# Designing a minibinder for Immunity protein 50

The target is Immunity protein 50 from Bacillus, or possibly one domain of it: MRYEALVKEIDSCIEEEIVVKIKDIELTGFANIFPYEIKIGGIYPVELSLWFLDDFAIDIQDSQEKQITKLGEGFKYEFKGLLTSDGMFDIGIRIEDEILEDYEYLYGKYIKLIVDRINIEFL

The starting binder is: QELTFAEIYEIFAELLDAIRNGEYDDEEEFVRAANELEEAFFDLVRRNRRDRDEETLRLRAEVREIYKEFSVYFVELHKRYRRRLRRRRRRRR

Modelled complex:
């Protein structure tokens, strides 16, 4: 799935650390391949993917909310949102990732997922 | 306790040599070790963001250079690892 991302910040010391805005959602993501020069204030087509350093768990949440919580200074996030009936994870934007295809039994439910990074691929 | 930039450089150099030559016993362990080293490097950069010491800046730049070289190989390896992680979870179901 493709998104239009407004580049808000590029870290001066960690060039892979990029803050983007997609619709009303601001995310600190990891990007290590730059097919062209990225500028603060530029709007670019991107793809997003969920990154896990180890095994992960998906939990059903009772609160039925969409929430993005950054965990610490790095790239880690807790995402709360709806795993839609068509297999997208809606946290305020609809995230498409192949890893969600294995969780059809959770489609239609509000879930909680901790990710180690959001990968940003500039197209 | 914590790794220095010089120590991180040496470990990246070992990982780069290993990944170029395919000389690692366990791909999963290699990917995990590489990810941990990446996080250690980023954490050290964050803690030393305002350090203006010339030697520290030089060592940090050297780590940046070898990390860029390593990451060329690591991107493809990590894609395979991620696909293997999916297959393991499918089998456990």
């Amino acid at each position: 799935m493709r998104y239009e991302a407004l580049v808000k910040e590029i870290d001066s010391c960690i060039e892979e650390e990029i803050v983007v805005k997609i619709k009303d959602i601001e995310l600190t993501g990891f990007a290590n391949i730059f097919p062209y020069e990225i500028k603060i204030g530029g709007i670019y087509p991107v793809e997003l993917s969920l990154w896990f350093l180890d095994d992960f768990a998906i939990d059903i949440q009772d609160s039925q909310e969409k929430q993005i919580t950054k965990l610490g200074e790095g790239f880690k996030y807790e995402f709360k949102g709806l795993l839609t009936s068509d297999g997208m994870f809606d946290i305020g934007i609809r995230i498409e990732d192949e890893i969600l295809e294995d969780y059809e039994y959770l489609y239609g439910k509000y879930i909680k997922l901790i990710v180690d990074r959001i990968n940003i691929e500039f197209l | 306790q914590e790794l220095t930039f010089a120590e991180i450089y040496e470990i990246f150099a070992e990982l780069l040599d290993a990944i170029r030559n395919g000389e690692y016993d366990d791909e999963e362990e290699f990917v995990r070790a590489a990810n941990e080293l990446e996080e250690a490097f980023f954490d050290l950069v964050r803690r030393n963001r305002r350090d203006r010491d010339e030697e520290t800046l030089r060592l940090r730049a050297e780590v940046r250079e070898i990390y860029k070289e390593f990451s060329v190989y690591f991107v493809e390896l990590h894609k395979r690892y991620r696909r293997r992680l999916r297959r393991r979870r499918r089998r456990r179901r």

All structures and outcomes here are computed predictions, and none has been tested experimentally.

Mutant 1. Does changing the binder's E to D at position 38, R to K at 46 and R to H at 89 improve binding? Prediction: no, it's roughly neutral, so the starting design remains the parent sequence. On the binder's second helix, D38 keeps the salt bridge to target R117, and K46 the one to target E17. On the third helix, H89 trades a salt bridge with target D55 for hydrogen bonds to D55 and Y103. Similar chemistry seems to do similar work.

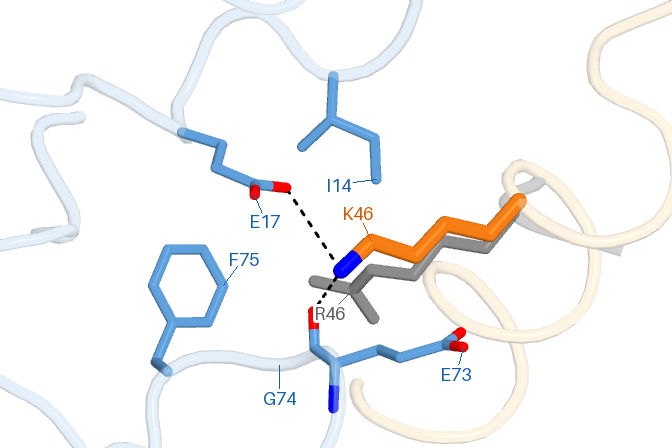
R to K at binder position 46, with the old side chain gray, the new one orange, and target residues including I14, E17 and E73 blue. The close-ups each come from a single predicted structure, whose polar contacts are dashed; the text goes by what most predictions agree on, which may be fewer bonds.

Mutant 2. If the parent sequence acquires N to D at position 35, E to V at 38 and R to Q at 64, which way does binding move? Prediction: downward, most likely. Binder D35 still rests against target L53, but V38 cannot pair with target R117, and Q64, on the third helix, has only a hydrogen bond where arginine formed a salt bridge with target E16. Lost charge pairing may contribute.

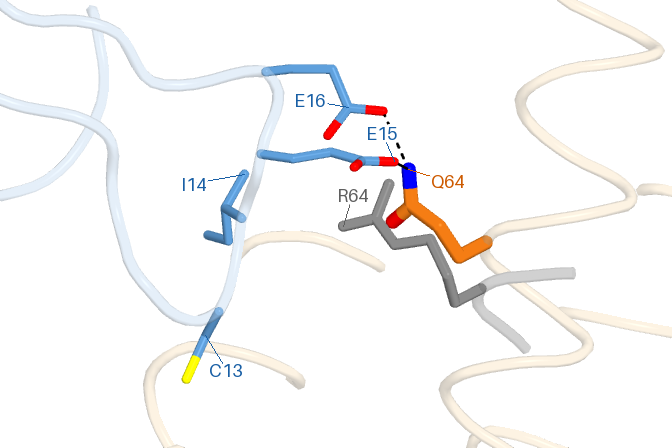
R to Q at position 64, beside target E15 and E16.

Mutant 3. Do N to I at position 35, F to A at 42 and Y to E at 67 leave the target bound more firmly? Prediction: no, far less firmly. The binder no longer has a reliable modelled placement. In the parent sequence, F42 on the second helix lies against target I14, E16, F30 and F75. Alanine would leave this largely hydrophobic patch uncovered, a plausible cause, though the other substitutions may share the blame.

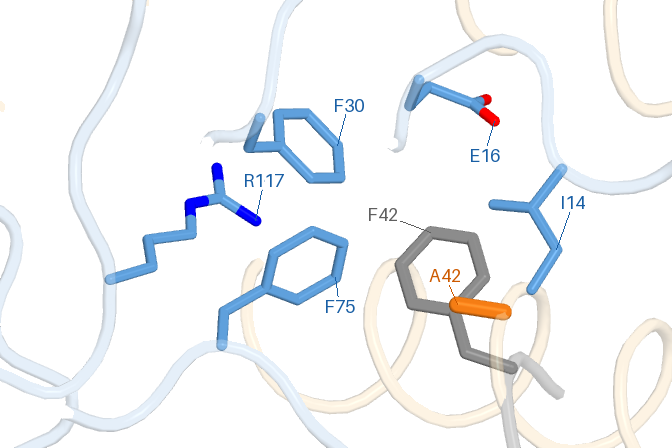
F to A at position 42, with target I14, F30 and F75.

Mutant 4. Quick check on R to K at position 60, R to V at 82 and R to K at 89: gain, loss, or wash? Prediction: loss. All sit on the binder's third helix. V82 gives up a salt bridge to target D97 and a hydrogen bond to the L50 backbone. K89 keeps its bridge to target D55 but stops packing against F56, while position 60 hardly reached the target anyway. No single culprit can be identified.

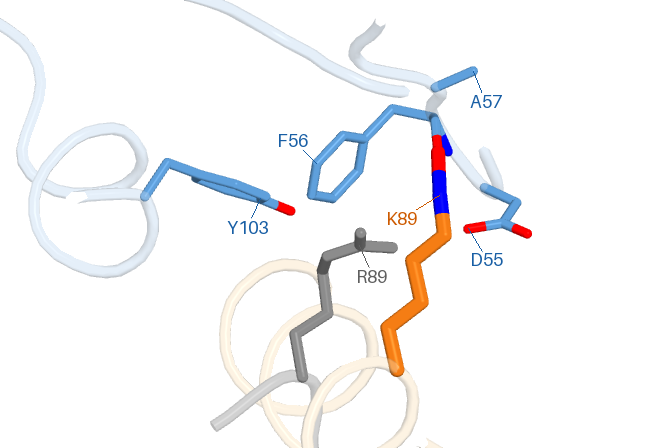
R to K at position 89, near target D55 and F56.

Mutant 5. Does combining V to I at position 72, V to T at 75 and L to E at 85 improve binding? Prediction: yes, and this mutant becomes the parent sequence. Binder T75 swaps packing against target I33 for a hydrogen bond to N32, which I72 just grazes. Binder S71 also gains hydrogen bonds to N32, and H78 gains one to the target's F52 backbone. These polar contacts along the third helix may outweigh placing E85 near the like-charged target D55.

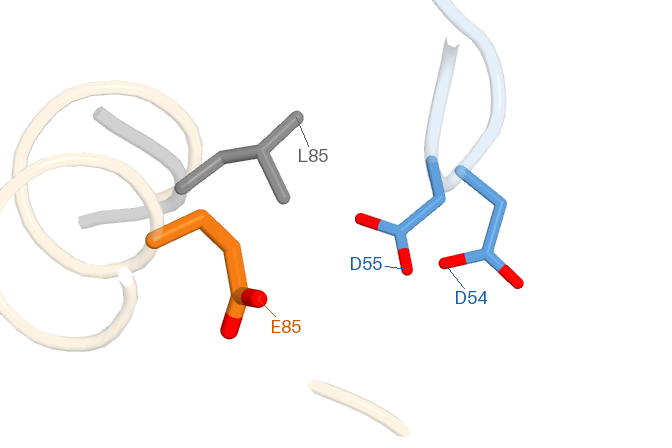
L to E at position 85, near target D54 and D55.

Mutant 6. Suppose the new parent sequence takes on R to K at position 60, Y to H at 67 and R to N at 86: where does binding go? Prediction: probably down. Binder K60 makes no lasting contact, and H67 hydrogen bonds to target E16 instead of packing there. The bigger change is late in the third helix, where R86 formed salt bridges with target E98, E101 and D102. Short, neutral N86 only touches target I99, which likely explains the drop.

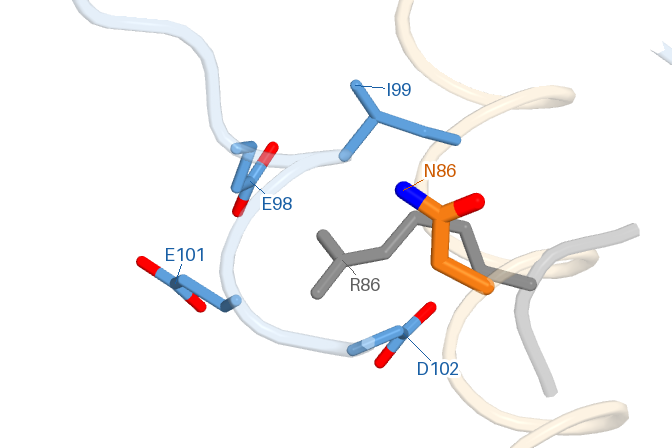
R to N at position 86, facing target E98, I99, E101 and D102.

Mutant 7. Is the target held more firmly with F to K at position 42 and R to V at 89? Prediction: no, much less firmly. No dependable bound arrangement emerges. Binder R89 only brushes the target in the parent sequence, so suspicion falls on K42, which would bring a charge to the hydrophobic surface of target I14, F30 and F75.

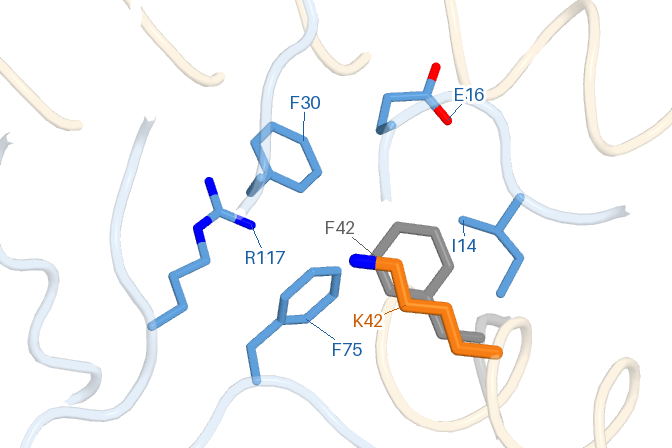
F to K at position 42, with target I14, F30 and F75.

Mutant 8. Gain, loss, or wash for E to Q at position 38, R to K at 49 and R to H at 86? Prediction: loss. Binder Q38 loses the salt bridge to target R117. K49, in the loop after the second helix, leaves target D11 for C13. H86 lies against target I99 and D102 without arginine's salt bridges. Each substitution removes charge pairing, so the cost may be shared.

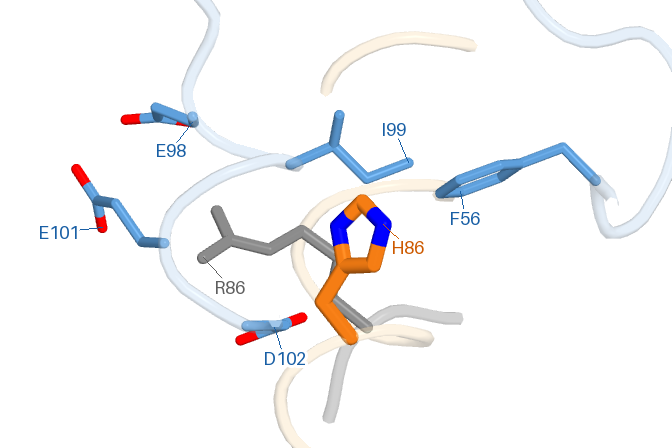
R to H at position 86, near target E98, I99 and D102.

Mutant 9. Do F to R at position 42 and H to A at 78 improve binding? Prediction: no, they make it far worse. Binder R42 still reaches target I14 and F75, but loses F30 and brings positive charge close to target R117. A78 stays against target W51 but drops the hydrogen bond to the F52 backbone. Poorer packing and charge repulsion probably both hurt.

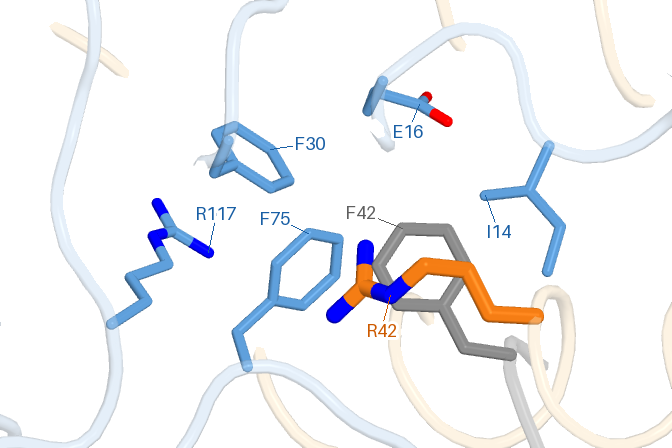
F to R at position 42, with target I14, F30, F75 and R117.

Mutant 10. Which direction would binding take with N to H at position 35 and I to V at 66? Prediction: upward, most likely, and both substitutions join the parent sequence. Binder N35 touched target L53 and hydrogen bonded to its backbone. H35 gives up that bond but lays its ring against both W51 and L53. Position 66 has no regular target contact before or after, so broader packing at 35 is the likelier explanation.

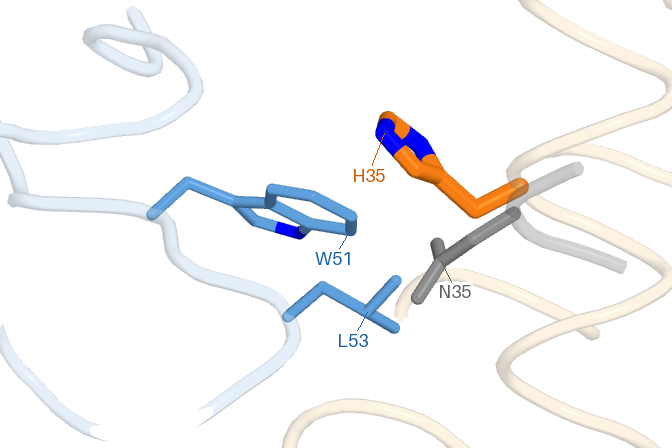
N to H at position 35, beside target W51 and L53.

Mutant 11. Compared with this parent sequence, do V to T at position 31, F to D at 74 and R to S at 86 give a firmer hold? Prediction: no, a looser one. Binder T31 settles against target L53, but D74, on the third helix, loses phenylalanine's packing against target W51. S86 manages only a hydrogen bond to target D102. The lost aromatic contact and salt bridges are both plausible costs.

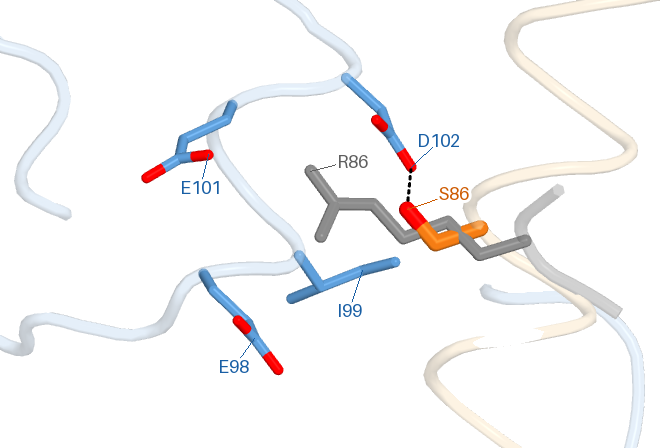
R to S at position 86, facing target E98, E101 and D102.

Mutant 12. What about A to N at position 34 and F to L at 42: gain, loss, or wash? Prediction: loss. Binder position 34 stays out of the interface. L42 retains target I14 but no longer reaches F30 or F75. Being hydrophobic is apparently not enough here, and the patch seems to need the breadth of an aromatic ring.

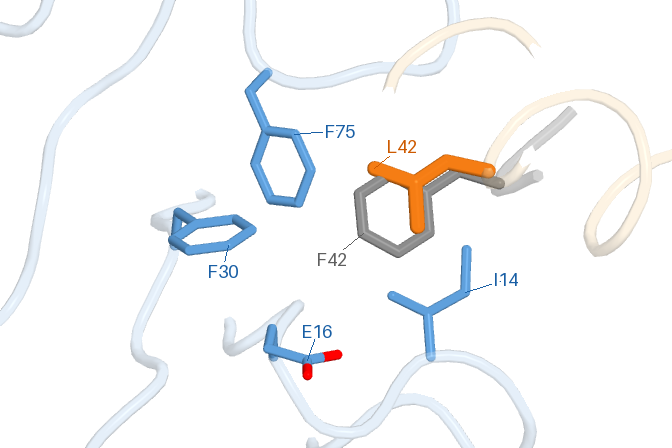
F to L at position 42, with target I14, F30 and F75.

Mutant 13. Does binding improve with F to L at position 42, R to A at 64 and R to H at 82? Prediction: no, it gets far worse. Binder L42 again touches only target I14, and A64 abandons both the packing on target E15 and the salt bridge to E16. H82 adds a hydrogen bond to the target's F52 backbone. The drop exceeds that of mutant 12, perhaps because neighbouring parts of the interface weaken together.

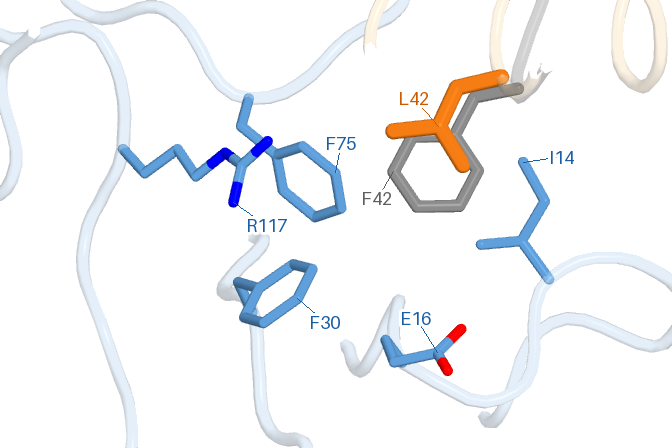
F to L at position 42, near target I14, E16, F30 and F75.

Mutant 14. If the parent sequence picks up H to Y at position 35, R to A at 46 and F to Q at 74, how does binding shift? Prediction: downward, most likely. Binder Y35 keeps target W51 and L53 and extends to R117. However, A46 loses arginine's contacts with target I14, E17 and E73, and Q74 comes away from W51. Those losses could mask any benefit from tyrosine.

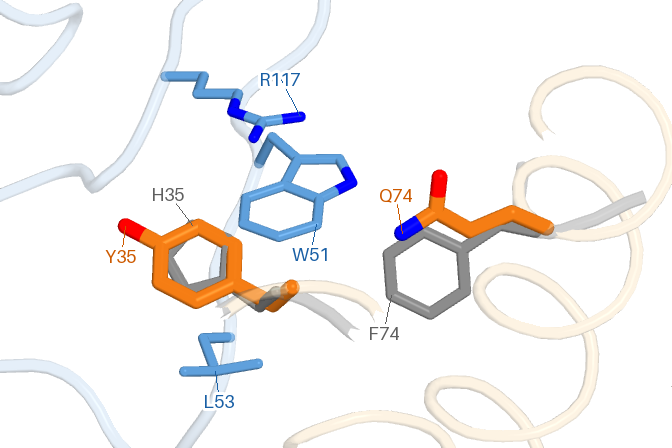
H to Y at position 35 and F to Q at 74, around target W51, L53 and R117.

Mutant 15. Would F to I at position 42, R to Y at 49 and R to Y at 86 bind the target more firmly? Prediction: no, far less firmly. Binder I42 covers target I14 and F30 but misses F75. Y49 exchanges the salt bridge to target D11 for packing on C13. Y86 hydrogen bonds to target E101 but offers no positive charge to the acidic cluster. The damage probably adds up across these sites.

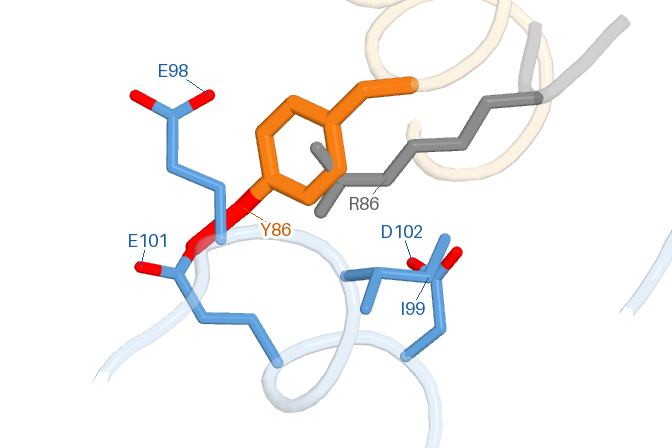
R to Y at position 86, near target E101 and D102.

Mutant 16. Are R to Q at position 64 and R to M at 82 a gain, a loss, or a wash? Prediction: a wash, so the parent sequence stays. Binder Q64 keeps the packing on target E15 and hydrogen bonds to E16, while M82 shifts from target F52 to D54. Neither arginine looks essential, which suggests that the drop in mutant 2 owed more to its other substitutions.

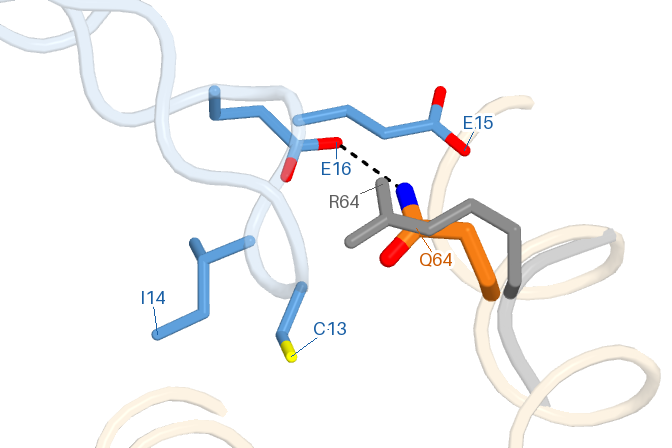
R to Q at position 64, beside target E15 and E16.

Mutant 17. Do R to Q at position 32, S to D at 71 and R to Y at 86 improve binding? Prediction: no, they make it worse. Binder Q32, on the second helix, loses the salt bridge to target D54. D71 keeps only part of serine's hydrogen bonding with target N32. Y86 rests on target I99 and D102 without pairing charges. Any of these losses could contribute.

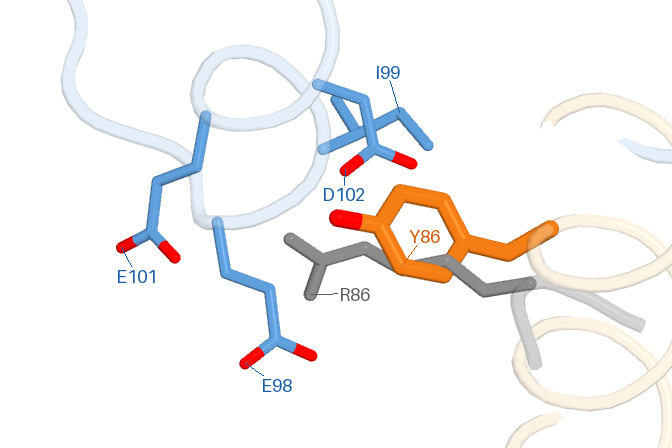
R to Y at position 86, near target I99 and D102.

Mutant 18. Given R to V at position 82 and E to R at 85, which way would binding move? Prediction: probably nowhere, and the parent sequence is kept. Binder V82 packs against target F52 as arginine did. R85 forms salt bridges with target D54 and D55, where glutamate had no stable contact. The contacts do not explain why this brings no gain.

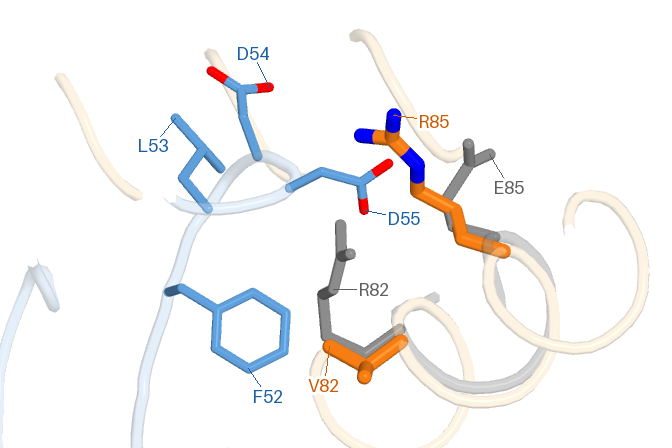
R to V at position 82 and E to R at 85, along target F52, D54 and D55.

Mutant 19. Do H to N at position 35, F to L at 42 and R to Q at 82 tighten the hold on the target? Prediction: no, they loosen it. Binder N35 recovers its hydrogen bond to the target's L53 backbone but loses W51, and L42 again misses target F30 and F75. Q82 hydrogen bonds to the target's F52 backbone, which apparently cannot make up for the missing ring contacts.

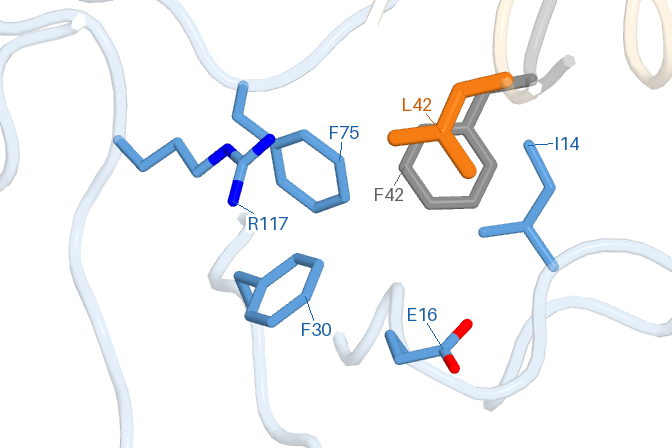
F to L at position 42, with target I14, F30 and F75.

The best design is mutant 10, which also carries the substitutions from mutant 5 and is predicted to bind far better than the starting design. Its sequence is: QELTFAEIYEIFAELLDAIRNGEYDDEEEFVRAAHELEEAFFDLVRRNRRDRDEETLRLRAEVREVYKEFSIYFTELHKRYRRRERRRRRRRR

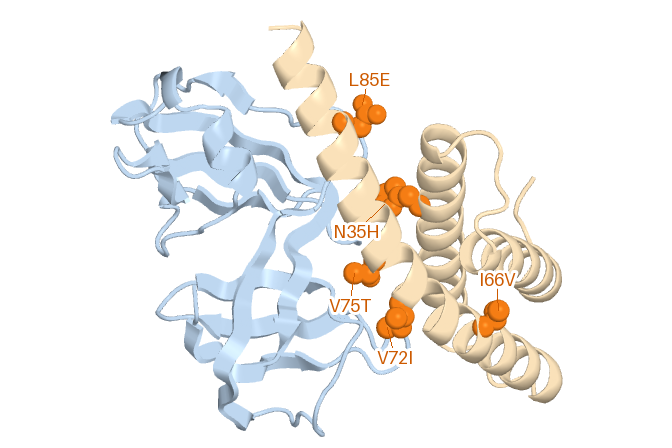
The final complex, with the target pale blue, the binder pale orange, and side chains that differ from the start as orange spheres.

So what does this target want? The predictions favor phenylalanine at binder position 42, covering target I14, F30 and F75, and arginine at 86, facing target E98, E101 and D102. Every mutant replacing either fares worse, though always with other substitutions alongside. They also favor rings at binder positions 35, 74 and 78 around target W51, and the small hydroxyl side chains of binder S71 and T75 beside target N32.

Elsewhere, the predictions favor matching charges: an acid at binder position 38 for target R117, and basic residues at 32, 46 and 49 for target D54, E17 and D11. Binder positions 82 and 85 look more forgiving, and 64 appears to accept glutamine. The substitutions to avoid, by these predictions, are charged or smaller side chains at 42, neutral ones at 86, and polar replacements for the ring at 74.